Mutating a nanobody against diphthine synthase

The target was an archaeal diphthine synthase: MLTFIGLGLYDQKDISVKGLEAIREADVVYAEFYTSRLMGATLEDMQELYGKPVKVLMREDVEQHPKDTVLSDAVDKKVVFLTGGDAMVATTHVDLRLRAKKMGIETRLIHGASIQSAVCGLTGLQNYRFGKSATIAFPYKDIISETPYDTILMNKKNGLHTLLFLDIDREKGYMTVNRGIELLLKVEERRKEGAVAGALCVGIARAGSPSPCVRAGRIEELQAFDFGGPLHIMVMPADLHFLEEEALQDLAGLKLG

The starting nanobody, numbered sequentially along its chain, was: QVQLQESGGGLVQAGGSLRLSCAASGRTDGIAQMGWFRKAPGKEREFVAAIDLFAGTTYYADSVKGRFAFSRDNAKNTVYLQMNSLKPEDTAVYYCVADNFPGKVSKKESGFAYWGQGTQVTVSS

Co-folded model of the target and the binder:
């Protein structure tokens, strides 16, 4: 049996009671942290709460060779697979679940809080007003991907907000809102289609922590704003509904005028 | 799946300096934290230093803060511990440690899955 468990946003306490019960009944506990991370917990904090050792898997273990670990164990054991956030949101883990089912392995899904829903709560932006998301990647060989810019442009044409994930790289670290803004503005300098220049922007840091940072303003003003420590995420809103505007003023420090 | 090889230990006089190295091999692309523990005769293992390899943030035990400096060479999967102003109480076996967990950096033995064999550091008066 293979149970997928979302761990929520920030620390070991974000797990659901159902998730914790499933871990305590498990024979083997696997986790991956390449799709999301719990910045407020140590591994020992998690293992102490669970009463179980946690085996951390890499992307290759899950995506290329799952039969060597997760799937082989799940044939005759109770296996749990832990993911930050919600296990099926912004991950390829649906493929692992489908492969398990094809092997005759019973599967379960226990949800956790997703950054996608947390952004809505922190900002007051409505979930149905979001279009396709994108990731701002660190430049590769000095080439900046224009996909985030294109996504913002398309969403704005449809009256939709854009959620922007920020890259993580072992050598370059955790991308900040500030660095994400810099990259978007460089693409604007080349494209000049008005997707981001002078636009409203929202930066968010440490969602789910006791001290999240949420700041809205013009993109150029936020470029110098100190959001503090990781993890960061961004939103490029489209035209705001009046309640969304009020929420950004009251919750994110938006100043109109 | 990760092997850690320490080097650079030896005998040094008080006030001197020593540089420890730790080379990682095997499945090193998943390593998110590295650090150093030490065991002095008659004492428990104690935390010395650690690094969050993604954030680049370093952490030190109070007893070594300001005297020891952590650095890394990602091209060689190697970390270094520069030990300055050494004292006789720094005498210990120094263990390189690593883990794949990318969250909050651990300061406890249980937070690290991979351990080296250790290298002896002896500080004479």
């Amino acid at each position: 049996m293979l149970t997928f468990i979302g761990l929520g946003l920030y620390d070991q306490k974000d797990i659901s009671v159902k998730g914790l019960e499933a871990i305590r009944e498990a024979d083997v506990v696997y986790a991956e942290f390449y799709t999301s991370r719990l910045m407020g917990a140590t591994l020992e904090d998690m293992q102490e709460l669970y009463g179980k050792p946690v085996k951390v898997l890499m992307r290759e273990d899950v995506e290329q060779h799952p039969k060597d670990t997760v799937l082989s164990d799940a044939v005759d054991k109770k296996v749990v697979f832990l993911t930050g956030g919600d296990a099926m949101v912004a991950t390829t883990h649906v493929d692992l679940r489908l492969r398990a089912k094809k092997m005759g392995i019973e599967t379960r899904l226990i949800h956790g809080a997703s950054i996608q829903s947390a952004v809505c709560g922190l900002t007051g932006l409505q979930n149905y007003r979001f279009g396709k998301s994108a990731t701002i990647a660190f430049p590769y060989k000095d080439i900046i991907s224009e996909t985030p810019y294109d996504t913002i442009l398309m969403n704005k044409k449809n009256g939709l907000h854009t959620l922007l994930f920020l890259d993580i790289d072992r050598e370059k670290g955790y991308m900040t809102v500030n660095r994400g803004i810099e990259l978007l503005l460089k693409v604007e300098e080349r494209r000049k289609e008005g997707a981001v220049a002078g636009a409203l922007c929202v930066g968010i840091a440490r969602a789910g922590s006791p001290s999240p940072c949420v700041r809205a303003g013009r993109i150029e003003e936020l470029q110098a704003f100190d959001f503090g420590g990781p993890l960061h995420i961004m939103v490029m809103p489209a035209d705001l509904h009046f309640l969304e505007e009020e929420a950004l003023q009251d919750l994110a420090g938006l100043k109109l005028g | 799946q990760v092997q850690l090889q320490e080097s650079g230990g030896g005998l040094v006089q008080a006030g001197g300096s020593l540089r420890l190295s730790c080379a990682a091999s095997g499945r090193t692309d998943g390593i998110a934290q590295m650090g150093w523990f030490r065991k002095a005769p008659g004492k428990e293992r104690e935390f010395v230093a650690a690094i969050d390899l993604f954030a680049g943030t370093t952490y030190y035990a109070d007893s070594v803060k300001g005297r020891f400096a952590f650095s890394r060479d990602n091209a060689k999967n190697t970390v270094y511990l520069q030990m300055n102003s050494l004292k006789p109480e720094d005498t210990a076996v120094y263990y390189c440690v690593a883990d794949n967990f990318p969250g909050k950096v651990s300061k406890k033995e249980s937070g690290f899955a991979y351990w080296g064999q250790g290298t002896q550091v002896t500080v004479s008066s």

All structures, and all judgments of whether binding rose or fell, were computed rather than measured.

The first round made G111D in CDR3, and the variant was predicted to bind far less avidly than the starting design. The glycine had only grazed target L43 and E44. Aspartate added bulk and negative charge near that glutamate, a possible source of repulsion, but the variant could not be placed reliably on the target.

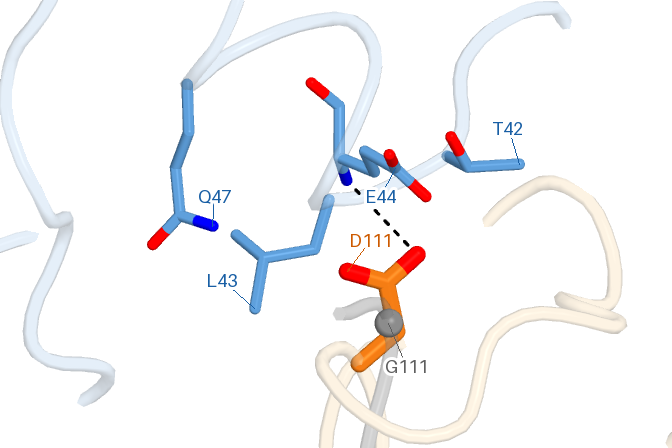
G111D is shown with target T42, L43, E44 and Q47, with the old side chain gray, the new one orange and target residues blue. Throughout, dashed lines are the polar contacts of just the one model drawn; the discussion ignores those that don't recur across predictions.

With R27Q/A55R/G103A, predicted affinity fell steeply. In CDR1, R27 had formed a salt bridge with target D61, which neutral glutamine cannot do. A55 in CDR2 had rested against target Y174, and G103 in CDR3 had brushed target L38 and A41. No dependable complex emerged, and any of the three mutations could have been responsible.

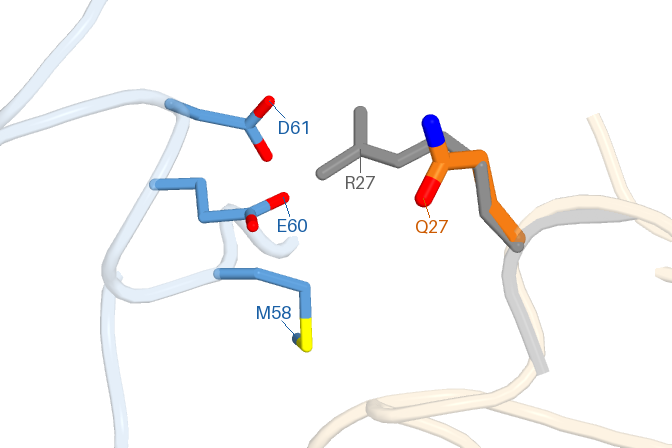
R27Q is shown near target M58, E60 and D61, with the variant laid onto the earlier design's pose.

The modelled interaction suffered badly under F54L/G103L/S106T. The ring of F54 in CDR2 had lain against target R37, I168, D169, R170 and Y174, a broad surface that leucine may cover less well. In CDR3, leucine crowded a former glycine position, and threonine added a methyl to the serine that had hydrogen-bonded to target E44. The binding geometry was too uncertain to separate these effects.

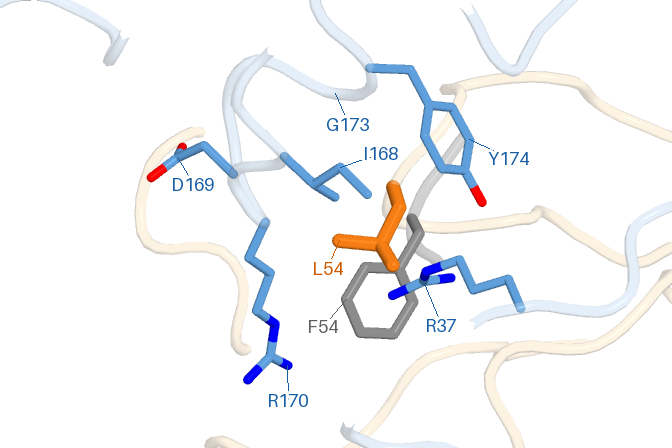
F54L is shown with target R37, I168, D169, R170, G173 and Y174.

For N100V/P102L/K104R, the prediction strongly favored the running best, still the starting design. Within CDR3, N100 had touched target V56 and M58, and P102 target F33 and R37. K104 had run along target G40, A41 and T42, making a backbone-to-backbone hydrogen bond with A41. Losing proline's rigidity may have loosened the loop, though there was no trustworthy structure to check.

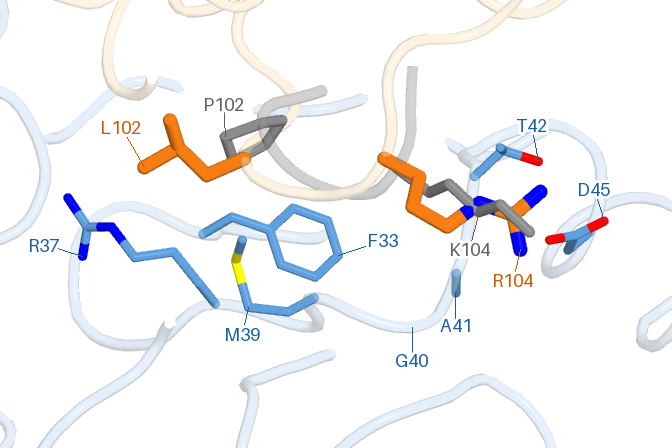
K104R and P102L are shown with target F33, R37, M39, G40, A41, T42 and D45.

The F54Q variant was expected to bind much more weakly than the running best, and it found no convincing position on the target. As a lone mutation, it showed that position 54 mattered in its own right. A flexible, polar amide was probably a poor substitute for a flat ring against target I168, R170 and Y174.

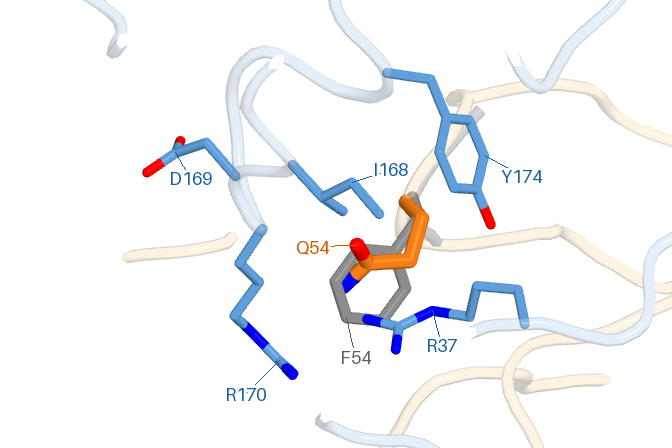
F54Q is shown with target R37, I168, D169, R170 and Y174.

Where F54E/D99W/K104L was made, computed affinity dropped sharply. The ring was again removed, this time for an acid near target D169. In CDR3, a bulky tryptophan replaced D99, which had just reached target L43, and K104 lost its long, charged side chain. Without a credible complex, the loss could not be apportioned.

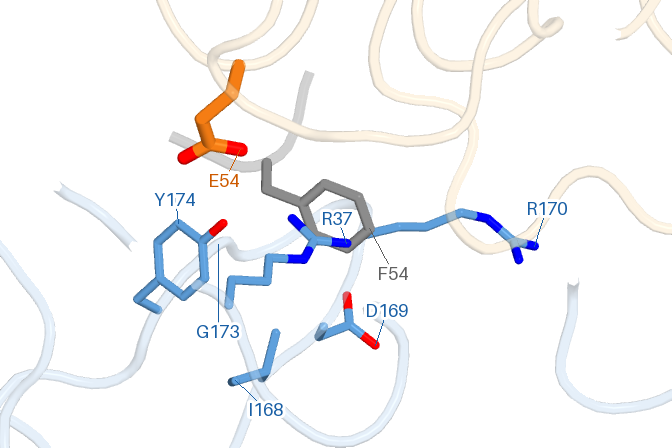
F54E is shown with target R37, I168, D169, R170, G173 and Y174.

The predicted interaction benefited from D99A, which became the running best. Alanine made no lasting target contact in place of aspartate's slight one with L43. Elsewhere, target R170 gained a hydrogen bond from framework N77 and lost a backbone one with binder D29. Removing a charge beside a hydrophobic residue may have helped, but the contacts did not clearly explain the gain.

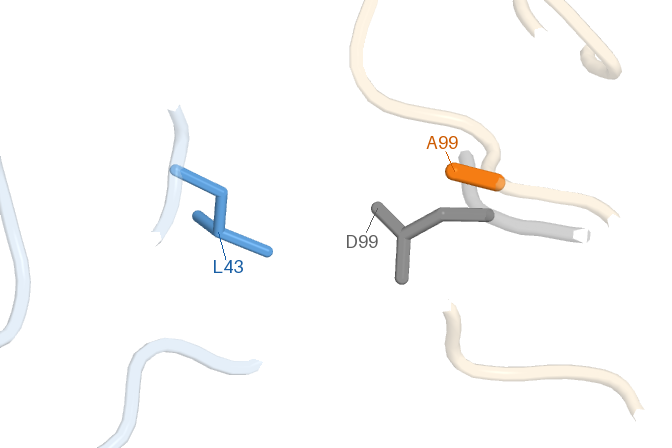
D99A is shown with target L43.

Set against the new running best, A32G/K107F/G111D was at a large predicted disadvantage. A32 in CDR1 had held no steady target contact, while K107 and G111 in CDR3 had lain at the fringe of target E44. Trading a lysine for phenylalanine and adding an acid there may have been electrostatically costly, although the variant's placement was unresolved.

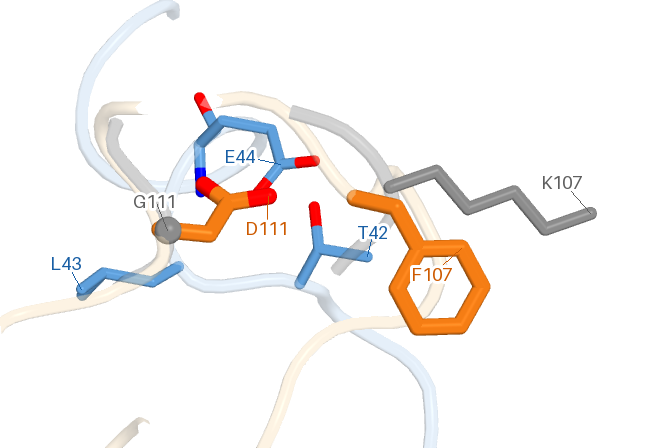
G111D and K107F are shown near target T42, L43 and E44, with the variant laid onto the earlier design's pose.

The L53I/F54Q/G103R variant was predicted to bind far less well than the running best, and it yielded no reliable complex. L53 in CDR2 had only skimmed target R170, and G103 the target's L38 and A41. F54Q had already been damaging alone, so little could be learned about its companions.

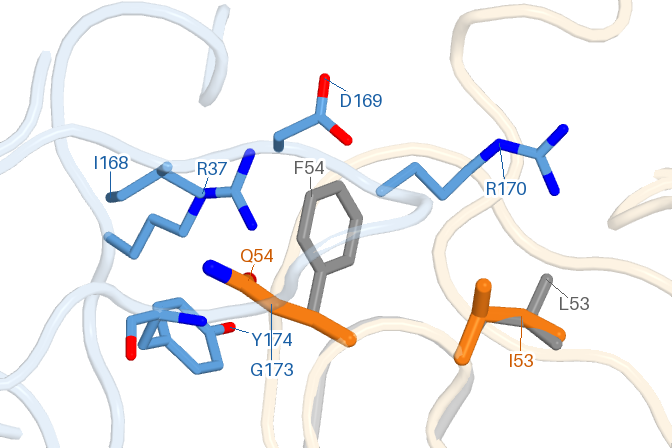
F54Q and L53I are shown near target R37, I168, D169, R170, G173 and Y174, with the variant laid onto the earlier design's pose.

When G111D was made alone on the D99A background, predicted affinity slipped. The glycine's faint contacts gave way to an aspartate pressed against target E44 and hydrogen-bonded to its backbone. This put two negative charges close together, and binder S106 lost its own hydrogen bond to E44. Those costs plausibly outweighed the new bond.

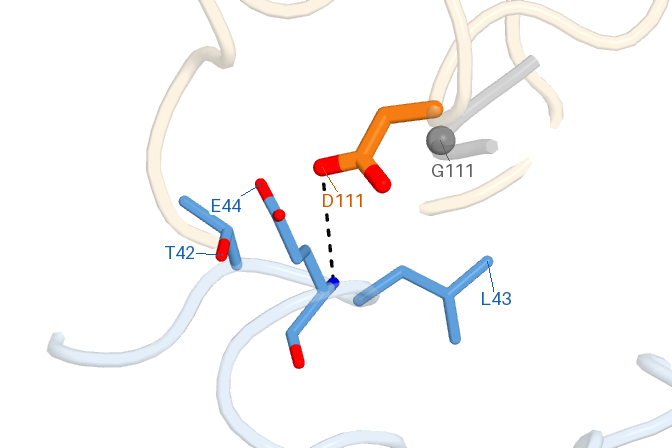
G111D is shown with target T42, L43 and E44.

The modelled interaction suffered heavily with T28V/G30F/F54L. In CDR1, V28 made a backbone hydrogen bond to target R170, and F30 lay against target M58 and E60, where the old residues had made little contact. L54, however, touched target R170, G173 and Y174 but no longer R37, I168 or D169. That shrunken footprint fitted the earlier losses at position 54, though the CDR1 mutations may also have contributed.

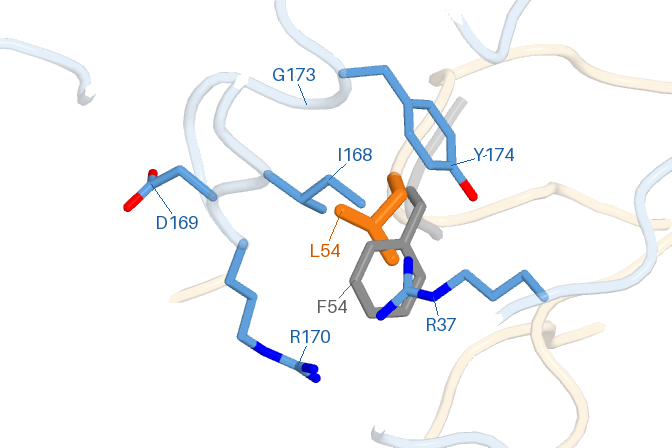
F54L is shown with target R37, I168, D169, R170, G173 and Y174.

For N100V/G111D/A113Q, all in CDR3, the predicted advantage went to the variant, which became the running best. V100 left target V56 and M58 for L43, a good hydrophobic partner, and Q113 also reached L43, where alanine had made no steady contact. D111 now touched and hydrogen-bonded to target T42, although it sat near the like charge of target D45.

The loop shifted too. Binder P102 gained contact and a backbone-to-backbone hydrogen bond with target L38, while binder F101 exchanged target A41 and T42 for R37, which binder F54 gave up. Since G111D alone had hurt, its effect probably depended on how the loop was seated, and no single mutation could take the credit.

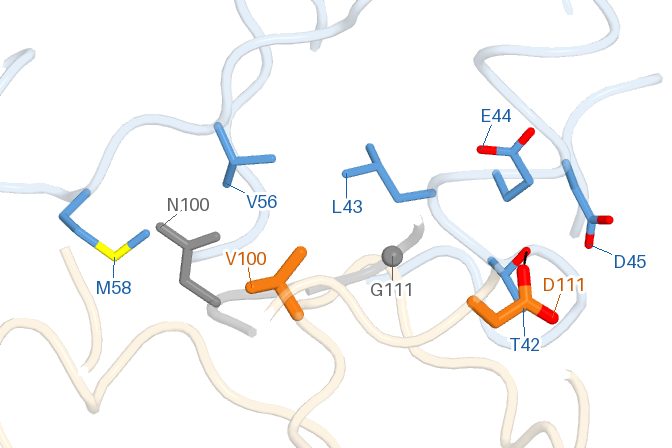
G111D and N100V are shown with target T42, L43, E44, D45, V56 and M58.

The P102G variant was expected to bind far less avidly than this running best. Proline had nestled among target F33, L38, A41, T42, L43 and M46, whereas glycine only brushed R37, L38 and A41. The backbone bond to L38 vanished, and binder V100 and Q113 both left target L43. New contacts from binder I31 to target R170 and binder F101 to target V56 did not compensate. Proline appeared both to fill a hydrophobic hollow and to brace the loop.

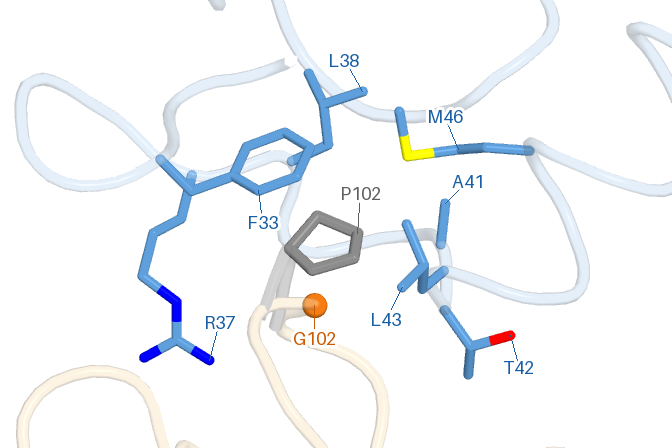
P102G is shown with target F33, R37, L38, A41, T42, L43 and M46.

With F101W/D111S/Q113A, computed affinity fell a long way. Where phenylalanine had touched target F33 and R37, tryptophan spread across F33, A41, T42, L43 and M46 and hydrogen-bonded to the A41 backbone. Yet S111 lost the bond to target T42, A113 and V100 lost target L43, and P102 lost target L38. The larger ring may have displaced the proline, or the two smaller side chains may have left the loop unsupported.

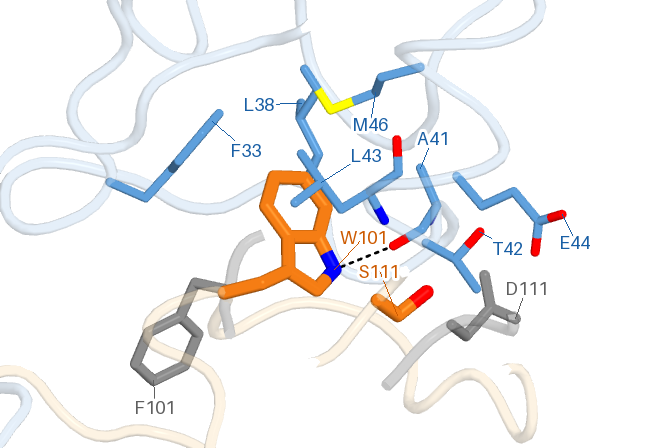
F101W and D111S are shown with target F33, L38, A41, T42, L43, E44 and M46.

The best design overall carried D99A/N100V/G111D/A113Q. It had a confidently modelled interface and was predicted to bind far better than the start: QVQLQESGGGLVQAGGSLRLSCAASGRTDGIAQMGWFRKAPGKEREFVAAIDLFAGTTYYADSVKGRFAFSRDNAKNTVYLQMNSLKPEDTAVYYCVAAVFPGKVSKKESDFQYWGQGTQVTVSS

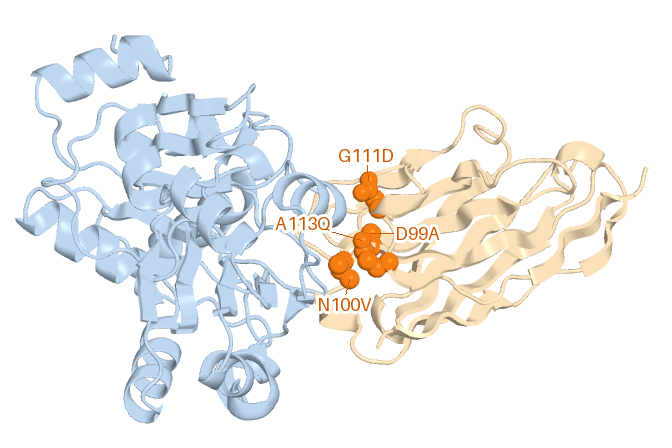
The whole final complex is shown with the target pale blue, the binder pale orange and the side chains that differ from the start as orange spheres.

The predictions favored a binder with phenylalanine at 54 against target I168, D169, R170, G173 and Y174, proline at 102 in the hollow around target F33, L38 and L43, and alanine over aspartate at 99. V100 and Q113 against target L43, with D111 bonding to target T42, were favored as a set. The best model also used binder F101 against target F33 and R37, K104 along target G40 to T42, R27 in salt bridges with target E60 and D61, and N77 bonding to target R170, though none was tested alone. The predictions argued against losing the ring at 54 or the proline at 102, and against placing an acid beside target E44. Larger residues at 103 and tryptophan at 101 also fared poorly, but were tried only alongside other mutations.